# Fitting a helical minibinder to a REP-associated tyrosine transposase

A protein surface that mixes aromatic rings with charged and polar groups poses a double problem. A binder can gain by covering the rings, but any polar group it shields from water needs a new partner. This site on the REP-associated tyrosine transposase from Prosthecobacter is such a surface, and the design facing it is a 78-residue minibinder. Every structure and binding outcome here is computed, not measured.

Target sequence: MIDLPVDSKYPIMPNDDLPNRQRLHHDVPHWVEGGSFFFVTVNCAERGREQLTQPTVSSALLESARFYDDQHKWHITLLLLMPDHLHVILSFPRGAVMADLFRSWKRYTARQLGVVWQDGFFDHRLRNDQEEKAKHHYIRNNPVRQQLCANPEDWPHQMHWTSQGLVIGPW

Starting binder: MEELIREAKELIERISPLVVELGEPNAESHFEQVVGAVREAIAEKDPKLKEMLLKIEIDEAKDFEEKLKKLVEEKRAQ

The binder meets the target with its second and third helices. Its Ala27, His30, Phe64, Lys67 and Leu71 gather around target Phe122, while its Glu32, Glu40 and Glu60 form salt bridges with target Arg47, Arg145 and Lys135, respectively. Each variant is built on, and compared with, the best design so far, called the reference.

## Q33K and D46R

With Q33K and D46R together, predicted affinity falls sharply. In the reference, binder Gln33 on helix 2 lies against target Phe39 and Thr41 and hydrogen-bonds to the threonine, while binder Asp46 sits in a loop with no lasting target contact. The variant has no reliable pose, so its contacts are unknown. Partly burying a lysine charge could be costly, but the two mutations cannot be separated.

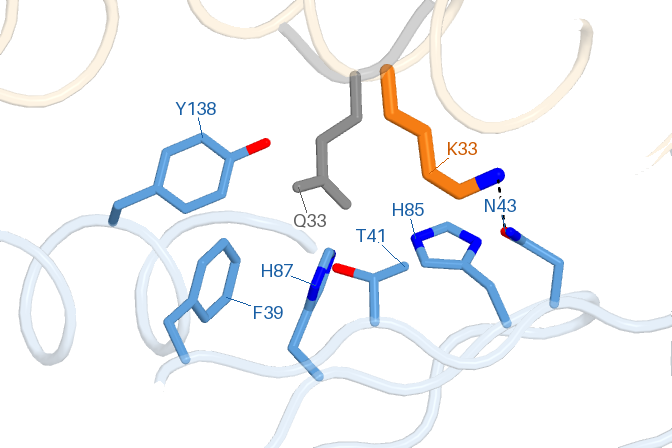
Q33K near target Phe39, Thr41 and Tyr138, with the old side chain in gray, the new one in orange and target residues in blue. In every panel, a dashed line is a polar contact in that particular model; a bond that most other predictions lack is treated as absent in the text.

## D63N

On its own, D63N is expected to hurt badly. Binder Asp63, on helix 3, hydrogen-bonds to target His124, and with asparagine there the complex cannot be modelled confidently. The amide is nearly the same size but lacks the charge and trades an acceptor oxygen for a donor group, which suggests that the carboxylate itself matters.

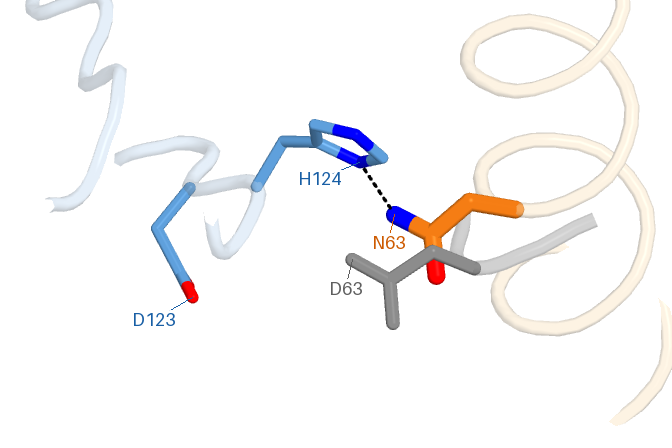
D63N beside target Asp123 and His124.

## A27W

Predicted affinity falls steeply with A27W. The methyl group of binder Ala27, early in helix 2, rests on target Phe122. No dependable pose emerges for the tryptophan variant. Aromatic rings often pair well, but an indole probably cannot fit where alanine already reaches the target.

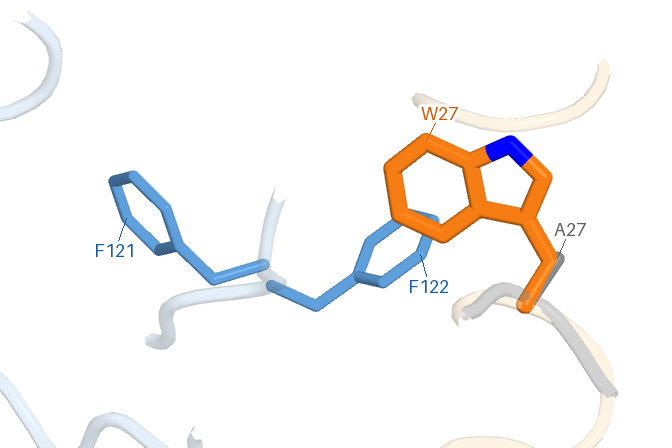
A27W near target Phe121 and Phe122, with the variant overlaid on the reference pose.

## P25T, S29Q and H30I

The combination of P25T, S29Q and H30I is expected to hurt greatly. All three lie early in helix 2. Binder Pro25 touches target Gln118, and binder His30 touches target Phe122. Between them, Ser29 sits against target Asn43 and hydrogen-bonds to target Arg47 and Gln118. The altered binder cannot be placed with confidence, and any of the mutations could be responsible.

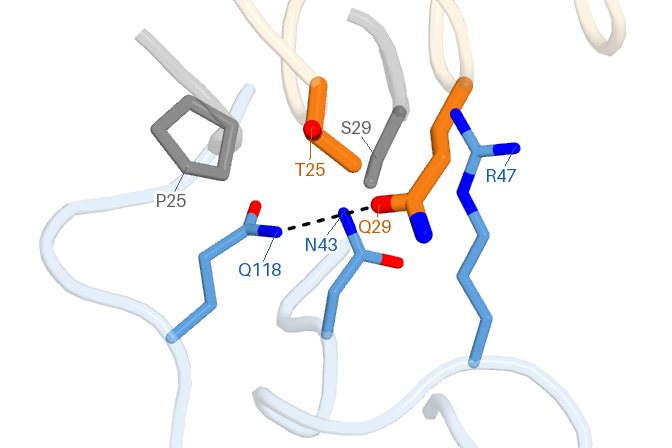
S29Q and P25T with target Asn43, Arg47 and Gln118.

## S29Q and H30Y

When S29Q is paired with H30Y, predicted affinity falls far below the reference. Both binder side chains grow, one beside target Asn43 and the other beside target Phe122, and no trustworthy pose results. S29Q is shared with the previous variant, hinting that position 29 has little room, although neither variant isolates it.

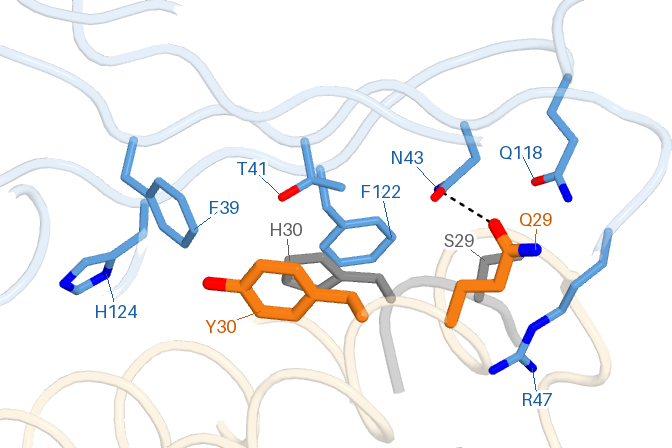
S29Q and H30Y among target Phe39, Asn43, Arg47, Gln118 and Phe122.

## L49I and K67A

Together, L49I and K67A on helix 3 are expected to hurt. Binder position 49 makes no steady contact before or after. Binder Lys67, however, lies along target Phe122 and holds target Asp123 through a salt bridge and a hydrogen bond to its backbone. Alanine only grazes the ring, and the hydrogen bond from binder Asp59 to target His124 also disappears. Losing the lysine, with its greasy stem and charged tip, is the likelier cause.

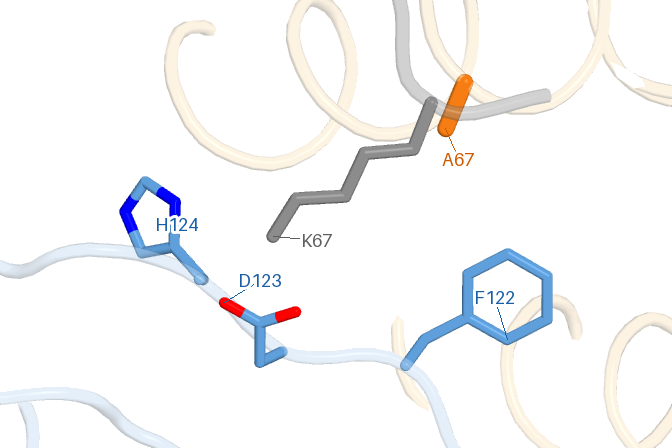
K67A beside target Phe122, Asp123 and His124.

## A37L and F64E

A37L with F64E brings a large fall in predicted affinity. On helix 2, binder Ala37 only brushes target Tyr138, whereas leucine reaches target Phe39, Phe122 and Tyr138. On helix 3, glutamate gives up the contact that binder Phe64 makes with target Phe122.

The pose shifts, and binder Asn26, Ala27 and Ser29 lose contacts with target Asp119, Phe122 and Asn43, respectively. New packing appears elsewhere, but it seems not to repay those losses.

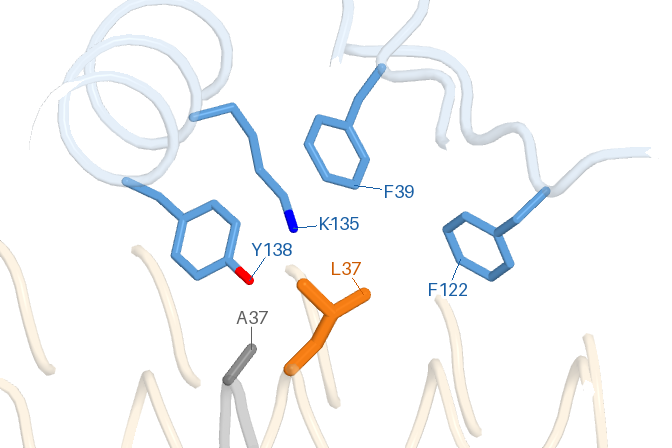
A37L with target Phe39, Phe122, Lys135 and Tyr138.

## Q33L

With Q33L alone, predicted affinity rises, and this variant becomes the reference. Binder residue 33 gives up its hydrogen bond to target Thr41, keeps target Phe39 and adds packing against target His87 and Tyr138. This ring-lined patch appears to suit a hydrocarbon better than a polar side chain, which also fits the earlier lysine variant.

The binder settles into a different pose. Its Glu24 now hydrogen-bonds to target Gln118 and its Pro25 meets target Asn43 and Arg47, while its Ser29 releases the hydrogen bonds to target Arg47 and Gln118. Some of the gain may come from this rearrangement.

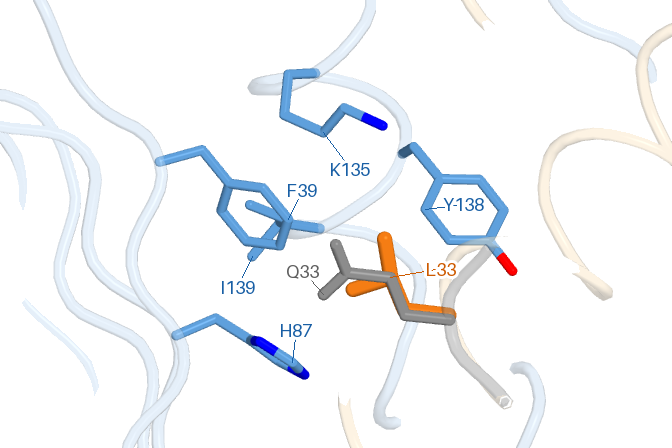
Q33L among target Phe39, His87, Tyr138 and Ile139, with the old binder overlaid on the new pose.

## E13M, P25E and A37Y

Introducing E13M, P25E and A37Y is expected to hurt severely. In the reference, binder Glu13 on helix 1 hydrogen-bonds to the backbone of target Met1 and Ile2. Binder Pro25 nestles against target Asn43, Arg47 and Gln118, and binder Ala37 lies close enough to target Tyr138 to hydrogen-bond through its own backbone. The variant yields no reliable pose. Crowding at position 37 and the loss of a rigid proline are both plausible causes.

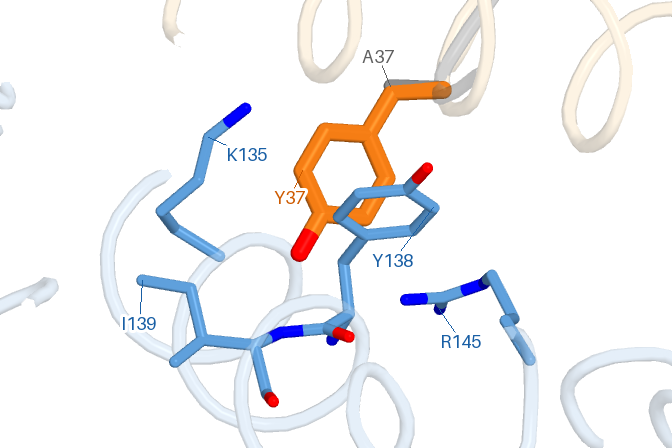
A37Y near target Lys135, Tyr138 and Arg145, with the variant overlaid on the reference pose.

## E24Q

E24Q leaves predicted affinity about level and is not carried forward. Glutamine in this binder loop hydrogen-bonds to target Gln118 just as glutamate does, so the charge appears dispensable. The pose shifts and binder Glu40 gains packing against target Arg145, with no clear net benefit.

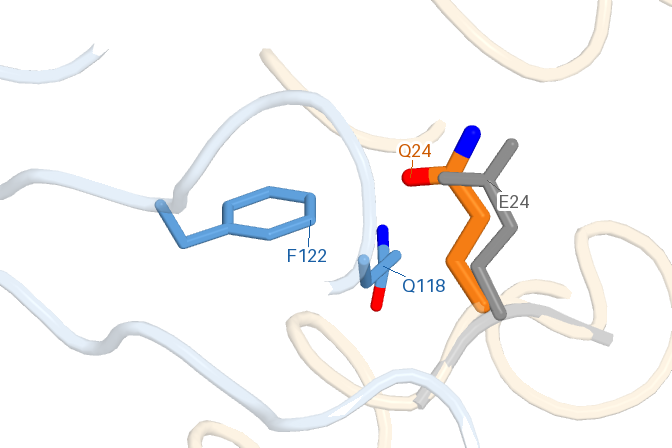
E24Q with target Gln118 and Phe122.

## E44Q, I56M and F64E

As a set, E44Q, I56M and F64E are expected to help, and all three enter the reference. On helix 3, binder Ile56 contacts target Glu131, while the longer, flexible methionine also reaches target Gln130 and Ala134. Binder loop residue 44, previously without a steady partner, now skims target Ile12 and Met13. Binder residue 64 trades target Phe122 for His124.

Elsewhere, binder Leu33, Arg39 and Glu40 gain packing against target Ile139, Tyr10 and Pro11, respectively. A like-charge approach between binder Asp59 and target Glu131 disappears, as does the salt bridge between binder Glu57 and target Lys135. No single mutation can take the credit, and F64E has now appeared in variants with opposite outcomes.

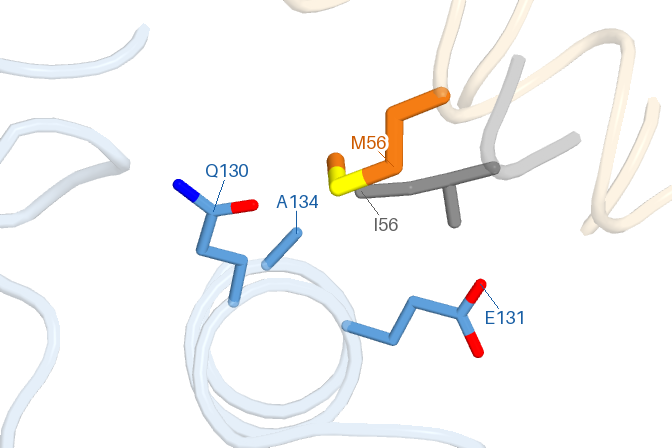
I56M beside target Gln130, Glu131 and Ala134.

## S29E

Predicted affinity falls heavily with S29E. In the current reference, binder Ser29 hydrogen-bonds to target Asn43 and touches target His85. Glutamate might seem a natural partner for nearby target Arg47, yet the variant has no convincing pose. Taken with both glutamine variants, this suggests that the position needs a short side chain.

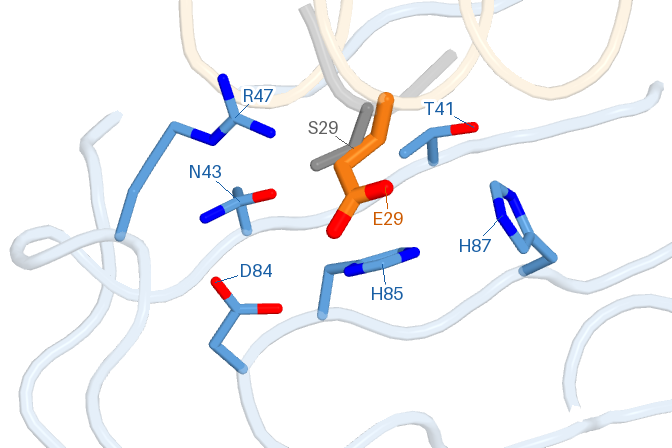
S29E near target Asn43, Arg47, Asp84 and His85, with the variant overlaid on the reference pose.

## D46N and E64M

Predicted affinity rises with D46N and E64M, and both are kept. Binder Glu64 lies against target His124, whereas methionine returns to target Phe122, a good chemical match for its nonpolar, sulfur-containing chain. In the loop, the hydrogen bond from binder Asp46 to target Asn15 fades to a glancing contact.

Binder His30 and Leu49 gain packing against target Asp123 and Met13, while binder Arg39 and Glu40 lose theirs with target Tyr10 and Pro11. Methionine is the more obvious explanation for the gain, but it is not tested alone.

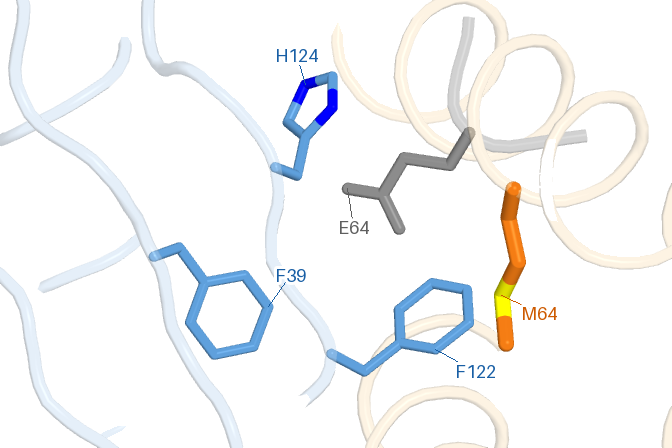
E64M with target Phe39, Phe122 and His124.

## E32D, A37Y and D59K

Combining E32D, A37Y and D59K is expected to hurt a great deal. Binder Asp32 preserves the salt bridge to target Arg47, and binder Tyr37 still touches target Tyr138 but loses the backbone hydrogen bond. On helix 3, binder Asp59 contacts target Arg127, while lysine finds no steady partner, perhaps because like charges repel.

The salt bridge from binder Glu40 to target Arg145 also goes, along with the packing of binder Leu33 on target Ile139. Tyrosine may be wedging helix 2 away. Every variant that enlarges Ala37 fares poorly, though each carries other mutations.

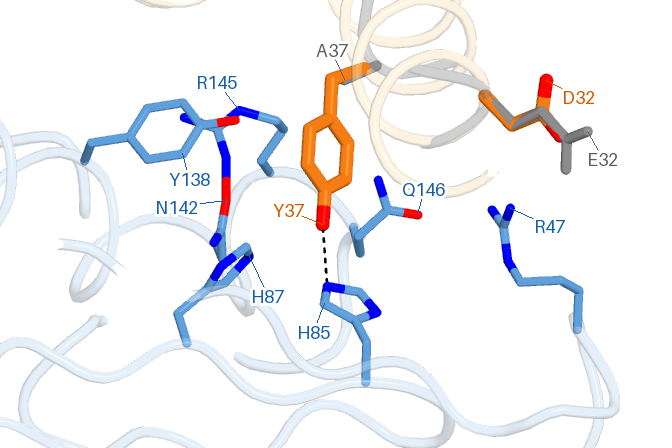
A37Y and E32D near target Arg47, Tyr138 and Arg145, with the old binder overlaid on the new pose.

## E24D

E24D is expected to make little difference, and the reference stands. The shorter aspartate loses the hydrogen bond to target Gln118 and scarcely reaches it, and binder Asn26 loses its hydrogen bonds to the same residue. The contacts do not explain why these losses cost so little.

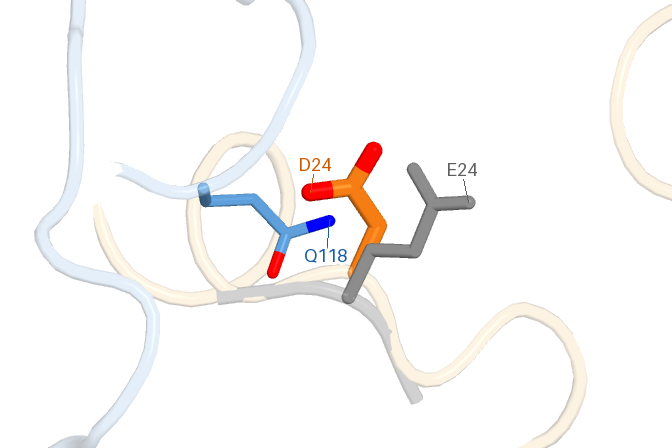
E24D beside target Gln118.

## The final design and what this target wants

The best design overall is the reference established by D46N and E64M. It differs from the start by Q33L, E44Q, D46N, I56M and F64M, with far higher predicted affinity and a confidently modelled interface.

Final binder: MEELIREAKELIERISPLVVELGEPNAESHFELVVGAVREAIAQKNPKLKEMLLKMEIDEAKDMEEKLKKLVEEKRAQ

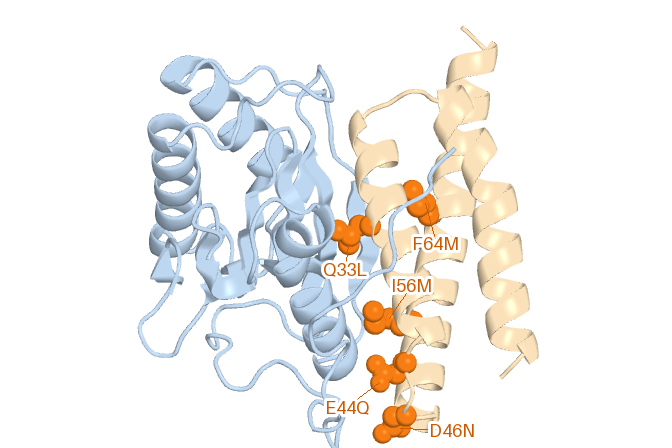
The final complex, with the target in pale blue, the binder in pale orange and side chains that differ from the start as orange spheres.

The predictions favor nonpolar side chains of fitting size against the target's rings. The clearest case is leucine at binder position 33, among target Phe39, His87, Tyr138 and Ile139. Methionines at binder positions 56 and 64, against target Ala134 and Phe122, also appear suitable, though their support comes from combined mutations.

Around this packing, the predictions favor keeping binder Asp63 for target His124 and probably binder Lys67 for target Phe122 and Asp123. Acidic binder residues remain paired with target Arg47, Lys135 and Arg145, while binder position 24 accepts glutamate, glutamine or aspartate about equally.

Where helix 2 comes close to the target, small binder residues are favored: Ala27, Ser29 and, less certainly, Ala37. The changes to avoid are added bulk at those positions, loss of the carboxylate at 63 and, on weaker evidence, a shortened side chain at 67 or a positive charge at 33 or 59.